How does a small protein grip a surface that mixes greasy side chains with polar and charged ones? This site, on an N-acetyltransferase from Arcobacteraceae, sets isoleucines and a proline among histidine, asparagine and lysines. A binder has to cover nonpolar atoms without stranding groups that would otherwise bond to water.

The target sequence: MTLKSHTQIKNYERLLVDIESFYPNFKTWYSTKVIPGIINDTREILTEYREDTLVGIAIIKKEKQEQKICTIKIIPEYQNRGIGVKLFKRALNKLSTDKPFVTVPEERFHEFHKIFIHFGFKLTEVKTGYYRKGKKEYIYNGSLKD

The starting design, an 83-residue helical minibinder: MKYSEEDKQFIKAFKRAVKRFKAKSKRQREVKKALLKALDELNLEEAYRIMREARDRGVLSRKDVDFILKKAYKEYFDWLKKQ

Modelled complex:
Amino acid sequence: MTLKSHTQIKNYERLLVDIESFYPNFKTWYSTKVIPGIINDTREILTEYREDTLVGIAIIKKEKQEQKICTIKIIPEYQNRGIGVKLFKRALNKLSTDKPFVTVPEERFHEFHKIFIHFGFKLTEVKTGYYRKGKKEYIYNGSLKD
Amino acid sequence: MKYSEEDKQFIKAFKRAVKRFKAKSKRQREVKKALLKALDELNLEEAYRIMREARDRGVLSRKDVDFILKKAYKEYFDWLKKQ
């Protein structure tokens, strides 16, 4: 995907803004890692639309030595309709591994765990307090660094 | 294209970041001039296209792209906080 305008970047950020309840440094990370990464071809944003509404977004890291699904977000009104699974499959097709590093906040664990196990992912770590005080992060196919 | 005040302030921050970038070659000076022209014309799409093409051709390194965009967004967020 190619960046077309600042408006497009802001629209993606807007959909992702409530992610800050799970990842407090999201805005800084998005602007300093994701956007330059799109220009550098080391990150990609995948989108899903229904009608003309942006309903889902995924962000991946596709570096030579590191393949990640960094986030998947579907707006609440469109959840549980298979859109998250579709974005997940599209993300896997863009990566050079079928077992990318993925983290999931505790609130989303039940939504993604069965899907991840179906694709052969391994739950490798549960870490409390890494992103949010007192909240668990579920980690697949790798480990968080301290 | 119609830009909000926030978009115009980001363009101003982007221009400053480009101006701070120290071009080391003739090709980099040409990219710098093209970026400034696009930003003077309020054409963010063209500015992003120029940066991507310069990276694809190896005129700008990954570090050069990181420098320019991180500086631009830092100044833009600093401006937002003062509003």

All structures and binding outcomes here come from computation, and none has been measured. Each mutant is compared with its parent, the best design so far. Mutations are always in the binder, and target residues are marked as such.

Q: In helix 4, R62 lies against target N40 and T42 and forms a salt bridge with target E63, while L80 has no steady contact. What does R62A/L80E do?

A: Predicted affinity rises sharply, and this becomes the parent. A62 only grazes target N40, E80 forms salt bridges with target K10 and K27, and D7 gains a hydrogen bond to the backbone of target H6. The new charge pairing may help, as may shedding a bulky arginine, but the effects cannot be separated.

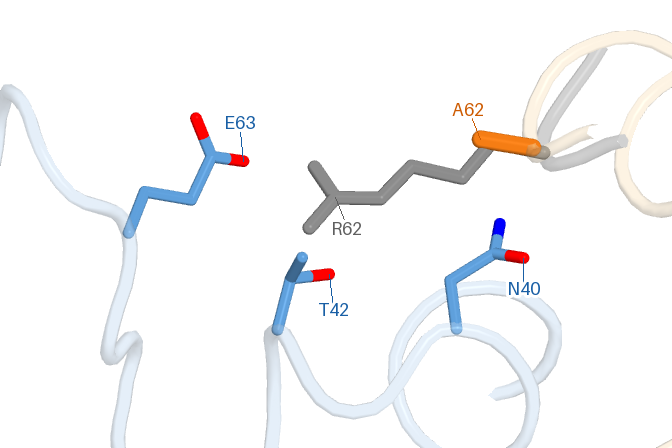
R62A beside target N40, T42 and E63, with the old side chain gray, the new one orange and target residues blue. Throughout, dashed lines are the polar contacts of just the one model drawn; some don't hold up in repeat predictions, and the text doesn't count them.

Q: Also in helix 4, L69 rests on target P36 and K70 brushes target T32. How does L69W/K70E fare?

A: Predicted binding is much weaker, and no reliable bound arrangement emerges, so the parent stays. Tryptophan may be too large for the space beside the proline, though the charge reversal could also contribute.

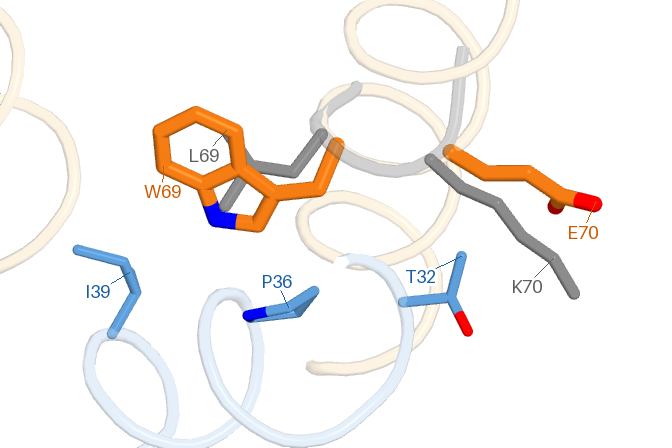
L69W/K70E laid onto the parent's pose, with target T32, P36 and I39.

Q: R49, in helix 3, has no lasting contact, and L69 still sits on target P36. What about R49N/L69V?

A: Predicted affinity increases, and both mutations are carried forward. N49 just reaches target T2, while V69 meets both I35 and P36 of the target. E45 loses a backbone hydrogen bond with target K4, and Y73 leaves target H6. Compact valine plausibly fits this nonpolar patch better, although N49 may share the credit.

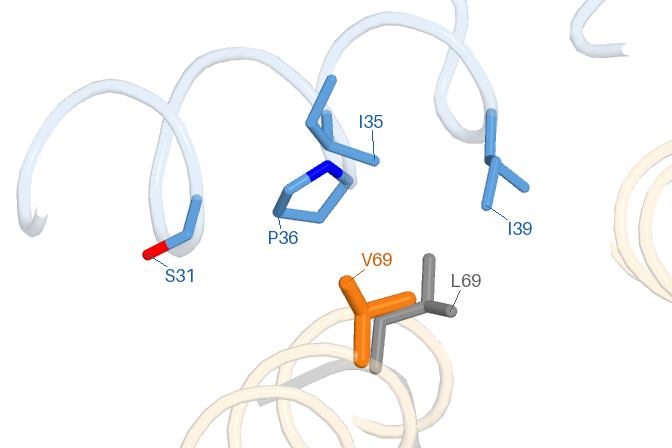
L69V among target S31, I35, P36 and I39.

Q: On helix 4, D66 hydrogen-bonds to target N40 and F77 leans on target K27 and S31. What follows from D66E/F77N?

A: The pair is predicted to be harmless, but is not kept. E66 settles against target P36, N77 has no steady partner, and Y73 regains target H6. The hydrogen bonds from R55 to target N40 and Y76 to target H6 disappear, as does Y48's contact with target K4. Perhaps gains offset losses, or these contacts matter little.

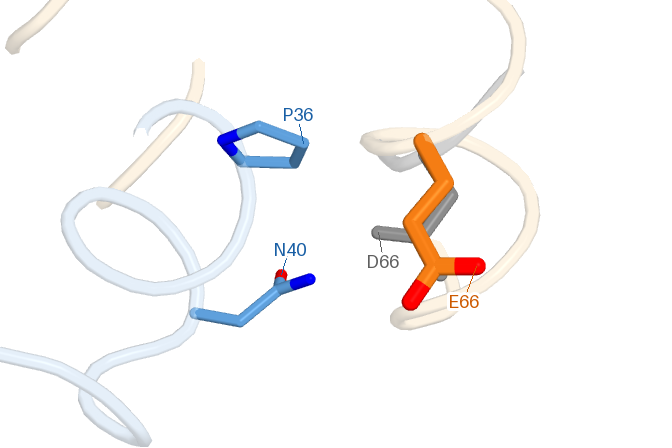
D66E with target P36 and N40.

Q: E45 in helix 3 touches target K4, and Y73 in helix 4 covers target S31 and I35. Which way does E45N/Y73F go?

A: Predicted affinity falls, and the parent stands. Both new residues keep the old contacts, and F73 adds target H6, but Y48 loses target K4 and Y76 loses its hydrogen bond to target H6. Removing a negative charge beside a lysine is one possible cause.

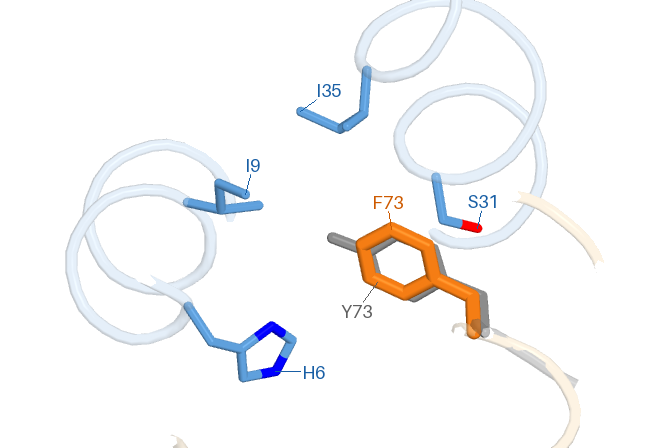
Y73F with target H6, I9, S31 and I35.

Q: S4, in the binder's opening loop, hydrogen-bonds to target T7. D7, in helix 1, bonds to that threonine and to the backbone of target H6 and T7. What happens with S4G/D7L?

A: This mutant is expected to be a far weaker binder, with no dependable placement on the target, and is dropped. Neither glycine nor leucine offers a side-chain hydrogen bond, so a polar anchor is probably lost.

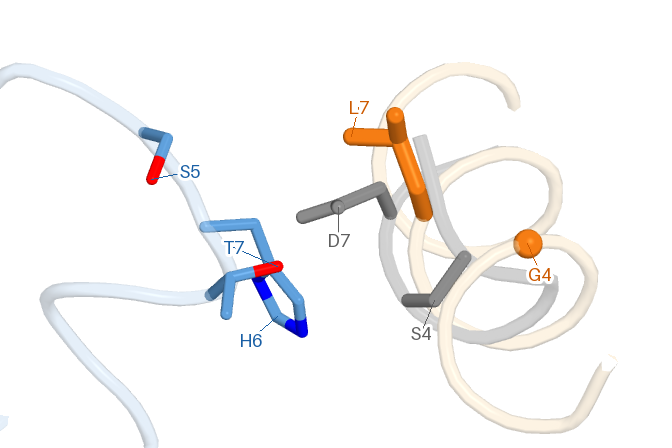
S4G/D7L beside target S5, H6 and T7.

Q: V69 sits against target I35 and P36, and Y73 against target S31 and I35. What does V69L/Y73N bring?

A: Predicted affinity decreases steeply, so neither is kept. L69 reaches only target P36, while N73 touches target S31 and T32 and bonds to the serine's backbone. V65, Y76 and F77 lose contacts too. Neither mutated position now covers target I35, and a hydrogen bond seems poor compensation for that nonpolar packing.

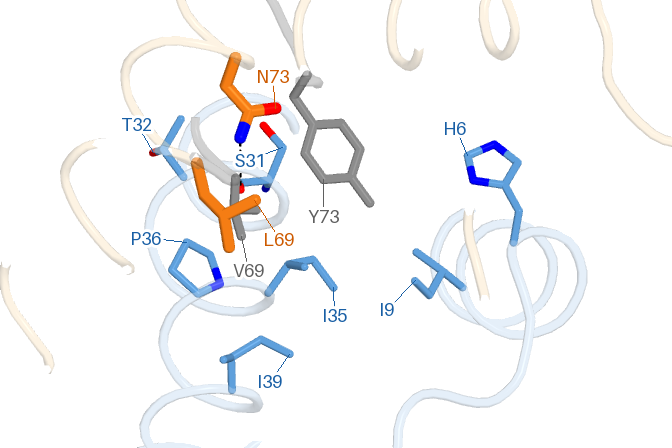
V69L/Y73N with target residues including S31, T32, I35 and P36.

Q: F10, in helix 1, lies against target H6, while Y73 covers target S31 and I35. How does F10Y/Y73E compare?

A: It is predicted to be very harmful, leaves the binder's position uncertain and is discarded. Burying glutamate beside an isoleucine is probably costly, though the hydroxyl added at position 10 could also interfere.

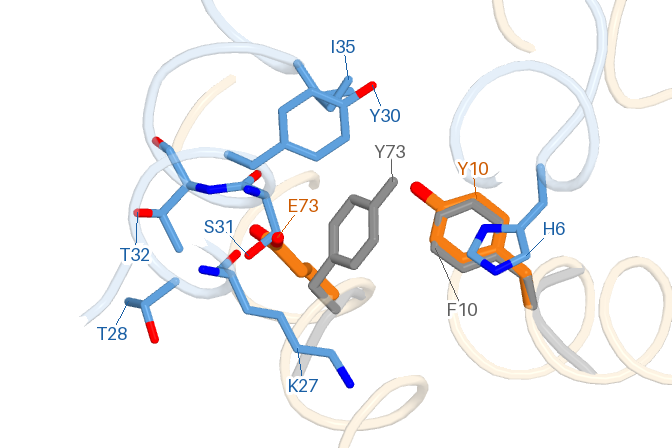
F10Y/Y73E laid onto the parent's pose, near target H6, S31, T32 and I35.

Q: F10 contacts target H6, and in this parent the backbone of A62 hydrogen-bonds to target N40. What is the effect of F10A/A62V?

A: Predicted binding is far weaker, and the parent remains. A10 still touches target H6, and V62 rests on target N40 without the hydrogen bond. E6 gains a salt bridge with target R14, while Y48 loses target K4. A methyl group likely covers histidine less well than a ring does, and the missing backbone bond may add to the cost.

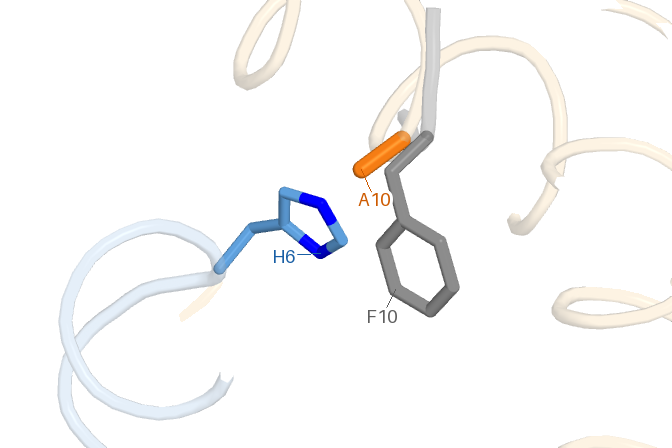
F10A next to target H6.

Q: E45 lies along target K4, and V69 meets target I35 and P36. Where does E45V/V69N lead?

A: Predicted affinity falls a long way, with no trustworthy complex to inspect, and the mutant is set aside. Asparagine is near valine in size but polar, which probably suits this patch badly. The charge beside target K4 is also gone.

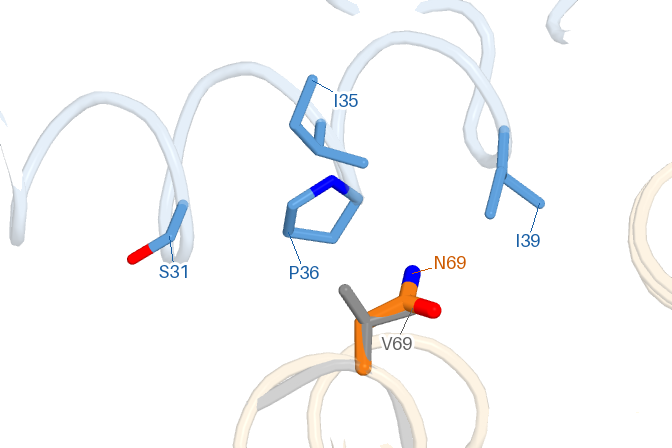
V69N laid onto the parent's pose, with target S31, I35, P36 and I39.

Q: V65, in helix 4, nestles among target P36, I39 and N40, and K70 lies on target T32. What comes of V65T/K70H?

A: A much weaker binder is expected, its docking is unresolved, and the parent is retained. Threonine trades a methyl for a hydroxyl, which may be unwelcome against proline and isoleucine, but H70 could equally be responsible.

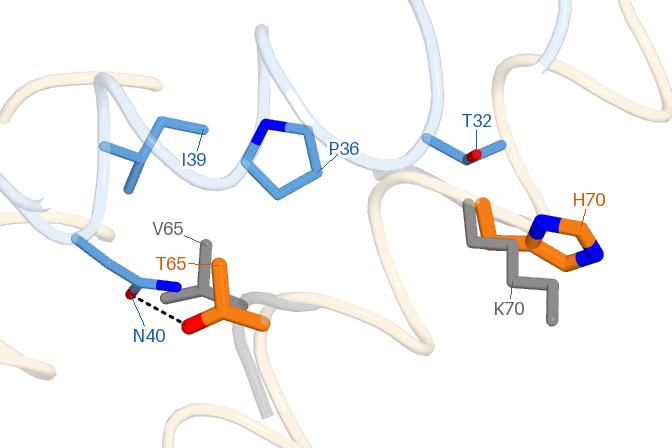
V65T/K70H with target T32, P36, I39 and N40.

Q: R52, in helix 3, touches target I39 and pairs with target D41. In helix 4, D66 bonds to target N40, and Y76 both touches and bonds to target H6. What about R52N/D66E/Y76L?

A: Predicted affinity decreases greatly, no convincing arrangement is found, and the mutations are dropped. D66E was tolerated alongside F77N, so suspicion falls more on losing the salt bridge or the aromatic ring.

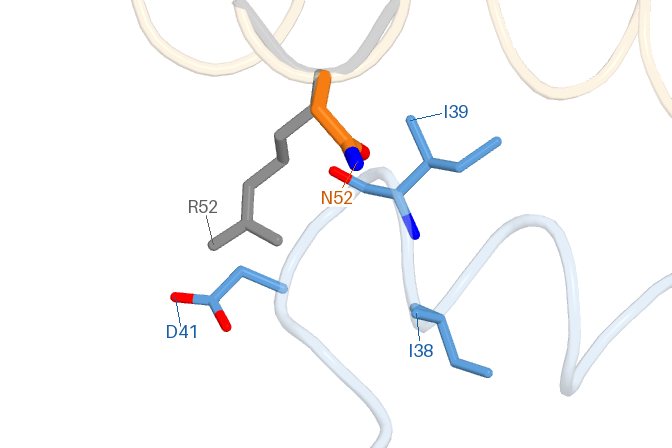
R52N laid onto the parent's pose, with target I38, I39 and D41.

Q: R55, in helix 3, touches and hydrogen-bonds to target N40. Y76 does likewise with target H6, and F77 meets target K27 and S31. How does R55Q/Y76Q/F77D turn out?

A: The combination is predicted to be severely harmful and is not kept. The binder cannot be placed reliably, but exchanging neighboring rings for polar groups plausibly removes packing. Since F77N was tolerated earlier, the loss of F77 alone is an unlikely explanation.

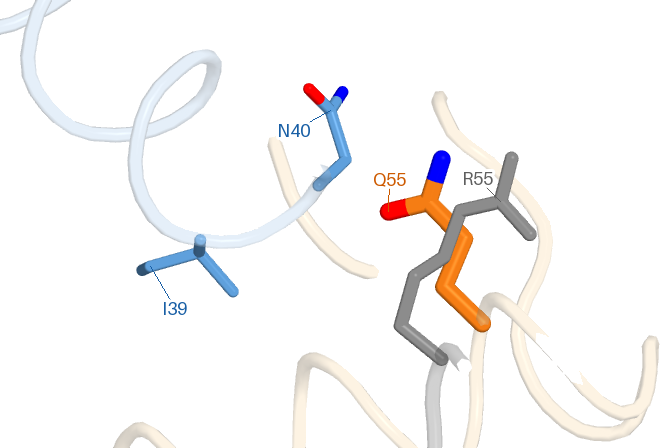
R55Q beside target I39 and N40.

Q: Y3, in the opening loop, skims target K4 and S5, F10 rests on target H6, and A62's backbone bonds to target N40. What does Y3L/F10A/A62D do?

A: Predicted binding is much weaker, with no clear bound position, so the parent holds. Both mutants containing F10A fare badly, suggesting that the ring matters, but both also alter A62.

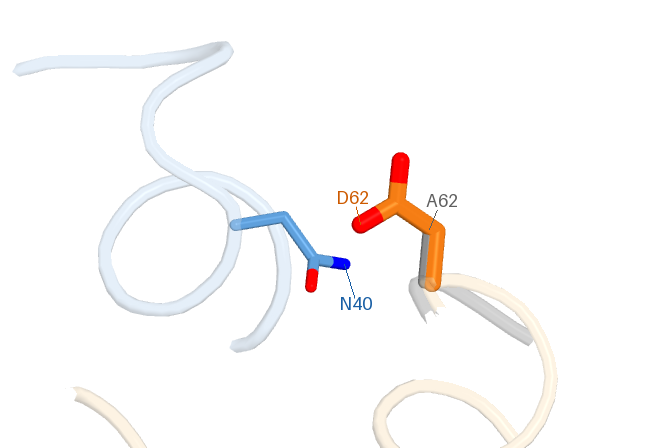
A62D laid onto the parent's pose, beside target N40.

Q: D56, in helix 3, has no steady contact, D66 bonds to target N40, and Y73 covers target S31 and I35. What results from D56R/D66E/Y73F?

A: Predicted binding is stronger, making this the parent. R56 has no steady partner, E66 grazes target P36 and N40, and F73 adds target H6 to the ring's contacts. Y48 loses target K4, V65 loses target P36, and Y76 loses its hydrogen bond to target H6. The contacts do not settle the cause: F73 packed the same way in E45N/Y73F, where predicted affinity fell, which hints that E45N was the liability there.

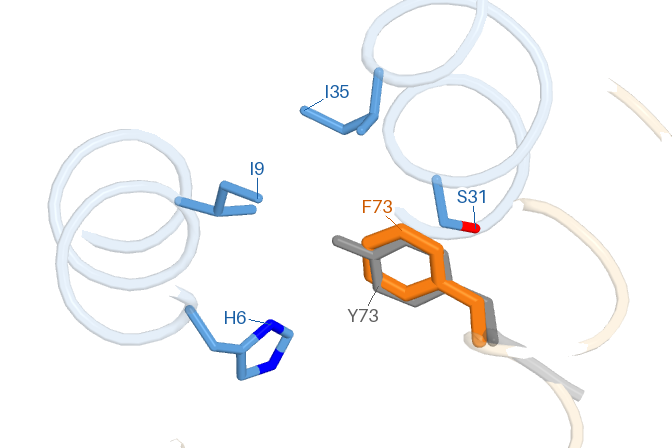
Y73F among target H6, I9, S31 and I35.

Q: Neither E53 in helix 3 nor E75 in helix 4 steadily touches the target. How does E53Q/E75D fare?

A: Predicted affinity is essentially unchanged, and the parent stays. Both positions remain out of contact, which likely explains their tolerance. R56 gains a salt bridge with target D41 and V65 regains target P36, without evident benefit.

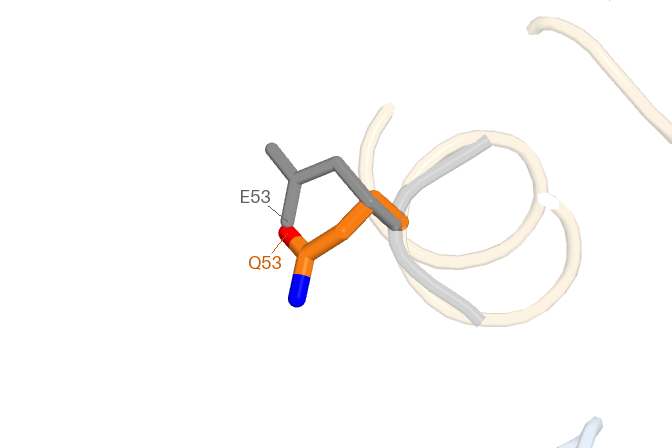
E53Q, with no target residue close enough to draw.

Q: S4 hydrogen-bonds to target T7, while D78 in helix 4 has no regular partner on the target. What happens with S4T/D78E?

A: These mutations are predicted to be harmless, though they are not adopted. T4 keeps the bond, presumably because it retains a hydroxyl, and E78 stays out of contact.

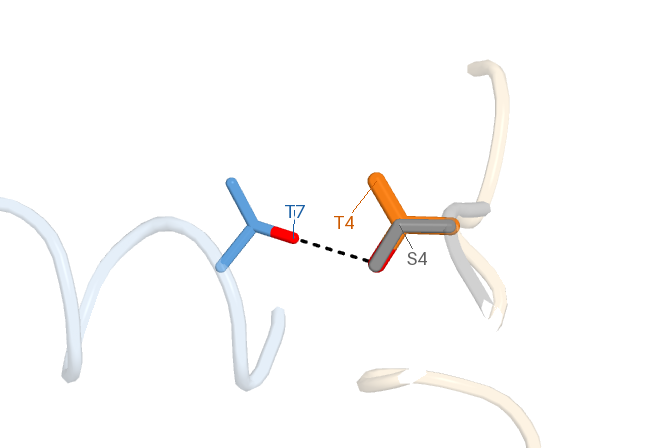
S4T beside target T7.

Q: E45 lies against target K4, and R55 touches and bonds to target N40. Which way does E45S/R55Y go?

A: Predicted affinity decreases, so the parent is kept. S45 and Y55 touch the same partners, but positions 55 and 62 lose their hydrogen bonds to target N40, while R56 pairs with target D41. The lost bonds, or the lost charge at 45, may be responsible.

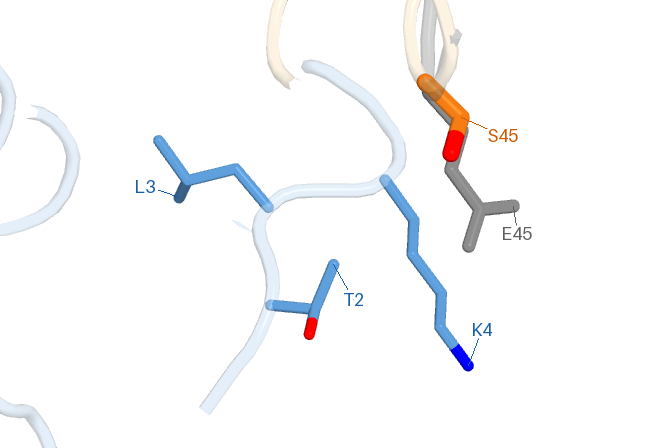
E45S with target T2, L3 and K4.

The best design overall carries R49N/D56R/R62A/D66E/L69V/Y73F/L80E and is expected to be a far stronger binder than the start, with a confidently modelled interface.

Its sequence: MKYSEEDKQFIKAFKRAVKRFKAKSKRQREVKKALLKALDELNLEEAYNIMREARRRGVLSAKDVEFIVKKAFKEYFDWEKKQ

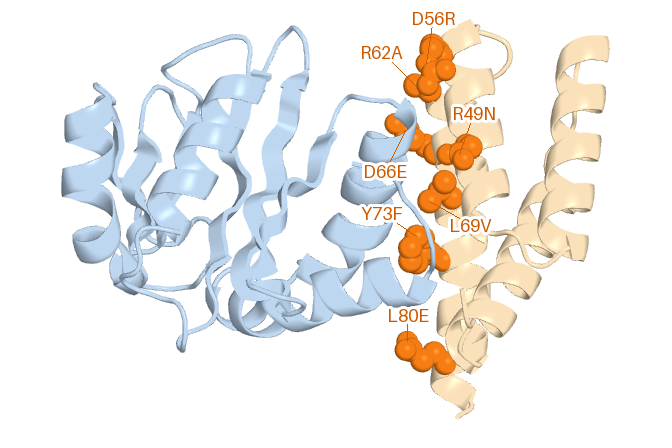
The whole final complex, with the target pale blue, the binder pale orange and side chains that differ from the start as orange spheres.

What, then, does this target want? The predictions favor a nonpolar center, with valines at binder positions 65 and 69 and an aromatic ring at 73 covering target I35, P36 and I39, assisted by Y48 and M51. They also favor rings around target H6, supplied by F10, F73 and Y76.

Around that center, they favor matched polar partners: a small hydroxyl side chain at 4 and aspartate at 7 for target T7 and the nearby backbone, R55 and the backbone of a small residue at 62 for target N40, R52 for target D41, and glutamates at 45 and 80 for target K4 and K10.

The predictions argue against bulk at 69, strongly polar replacements at 65, 69 or 73, and stripping away the rings or hydrogen-bonding groups near target H6 and T7. Conservative changes at 53, 75 and 78 appear tolerated. Because every mutant combines mutations, each of these preferences remains an inference.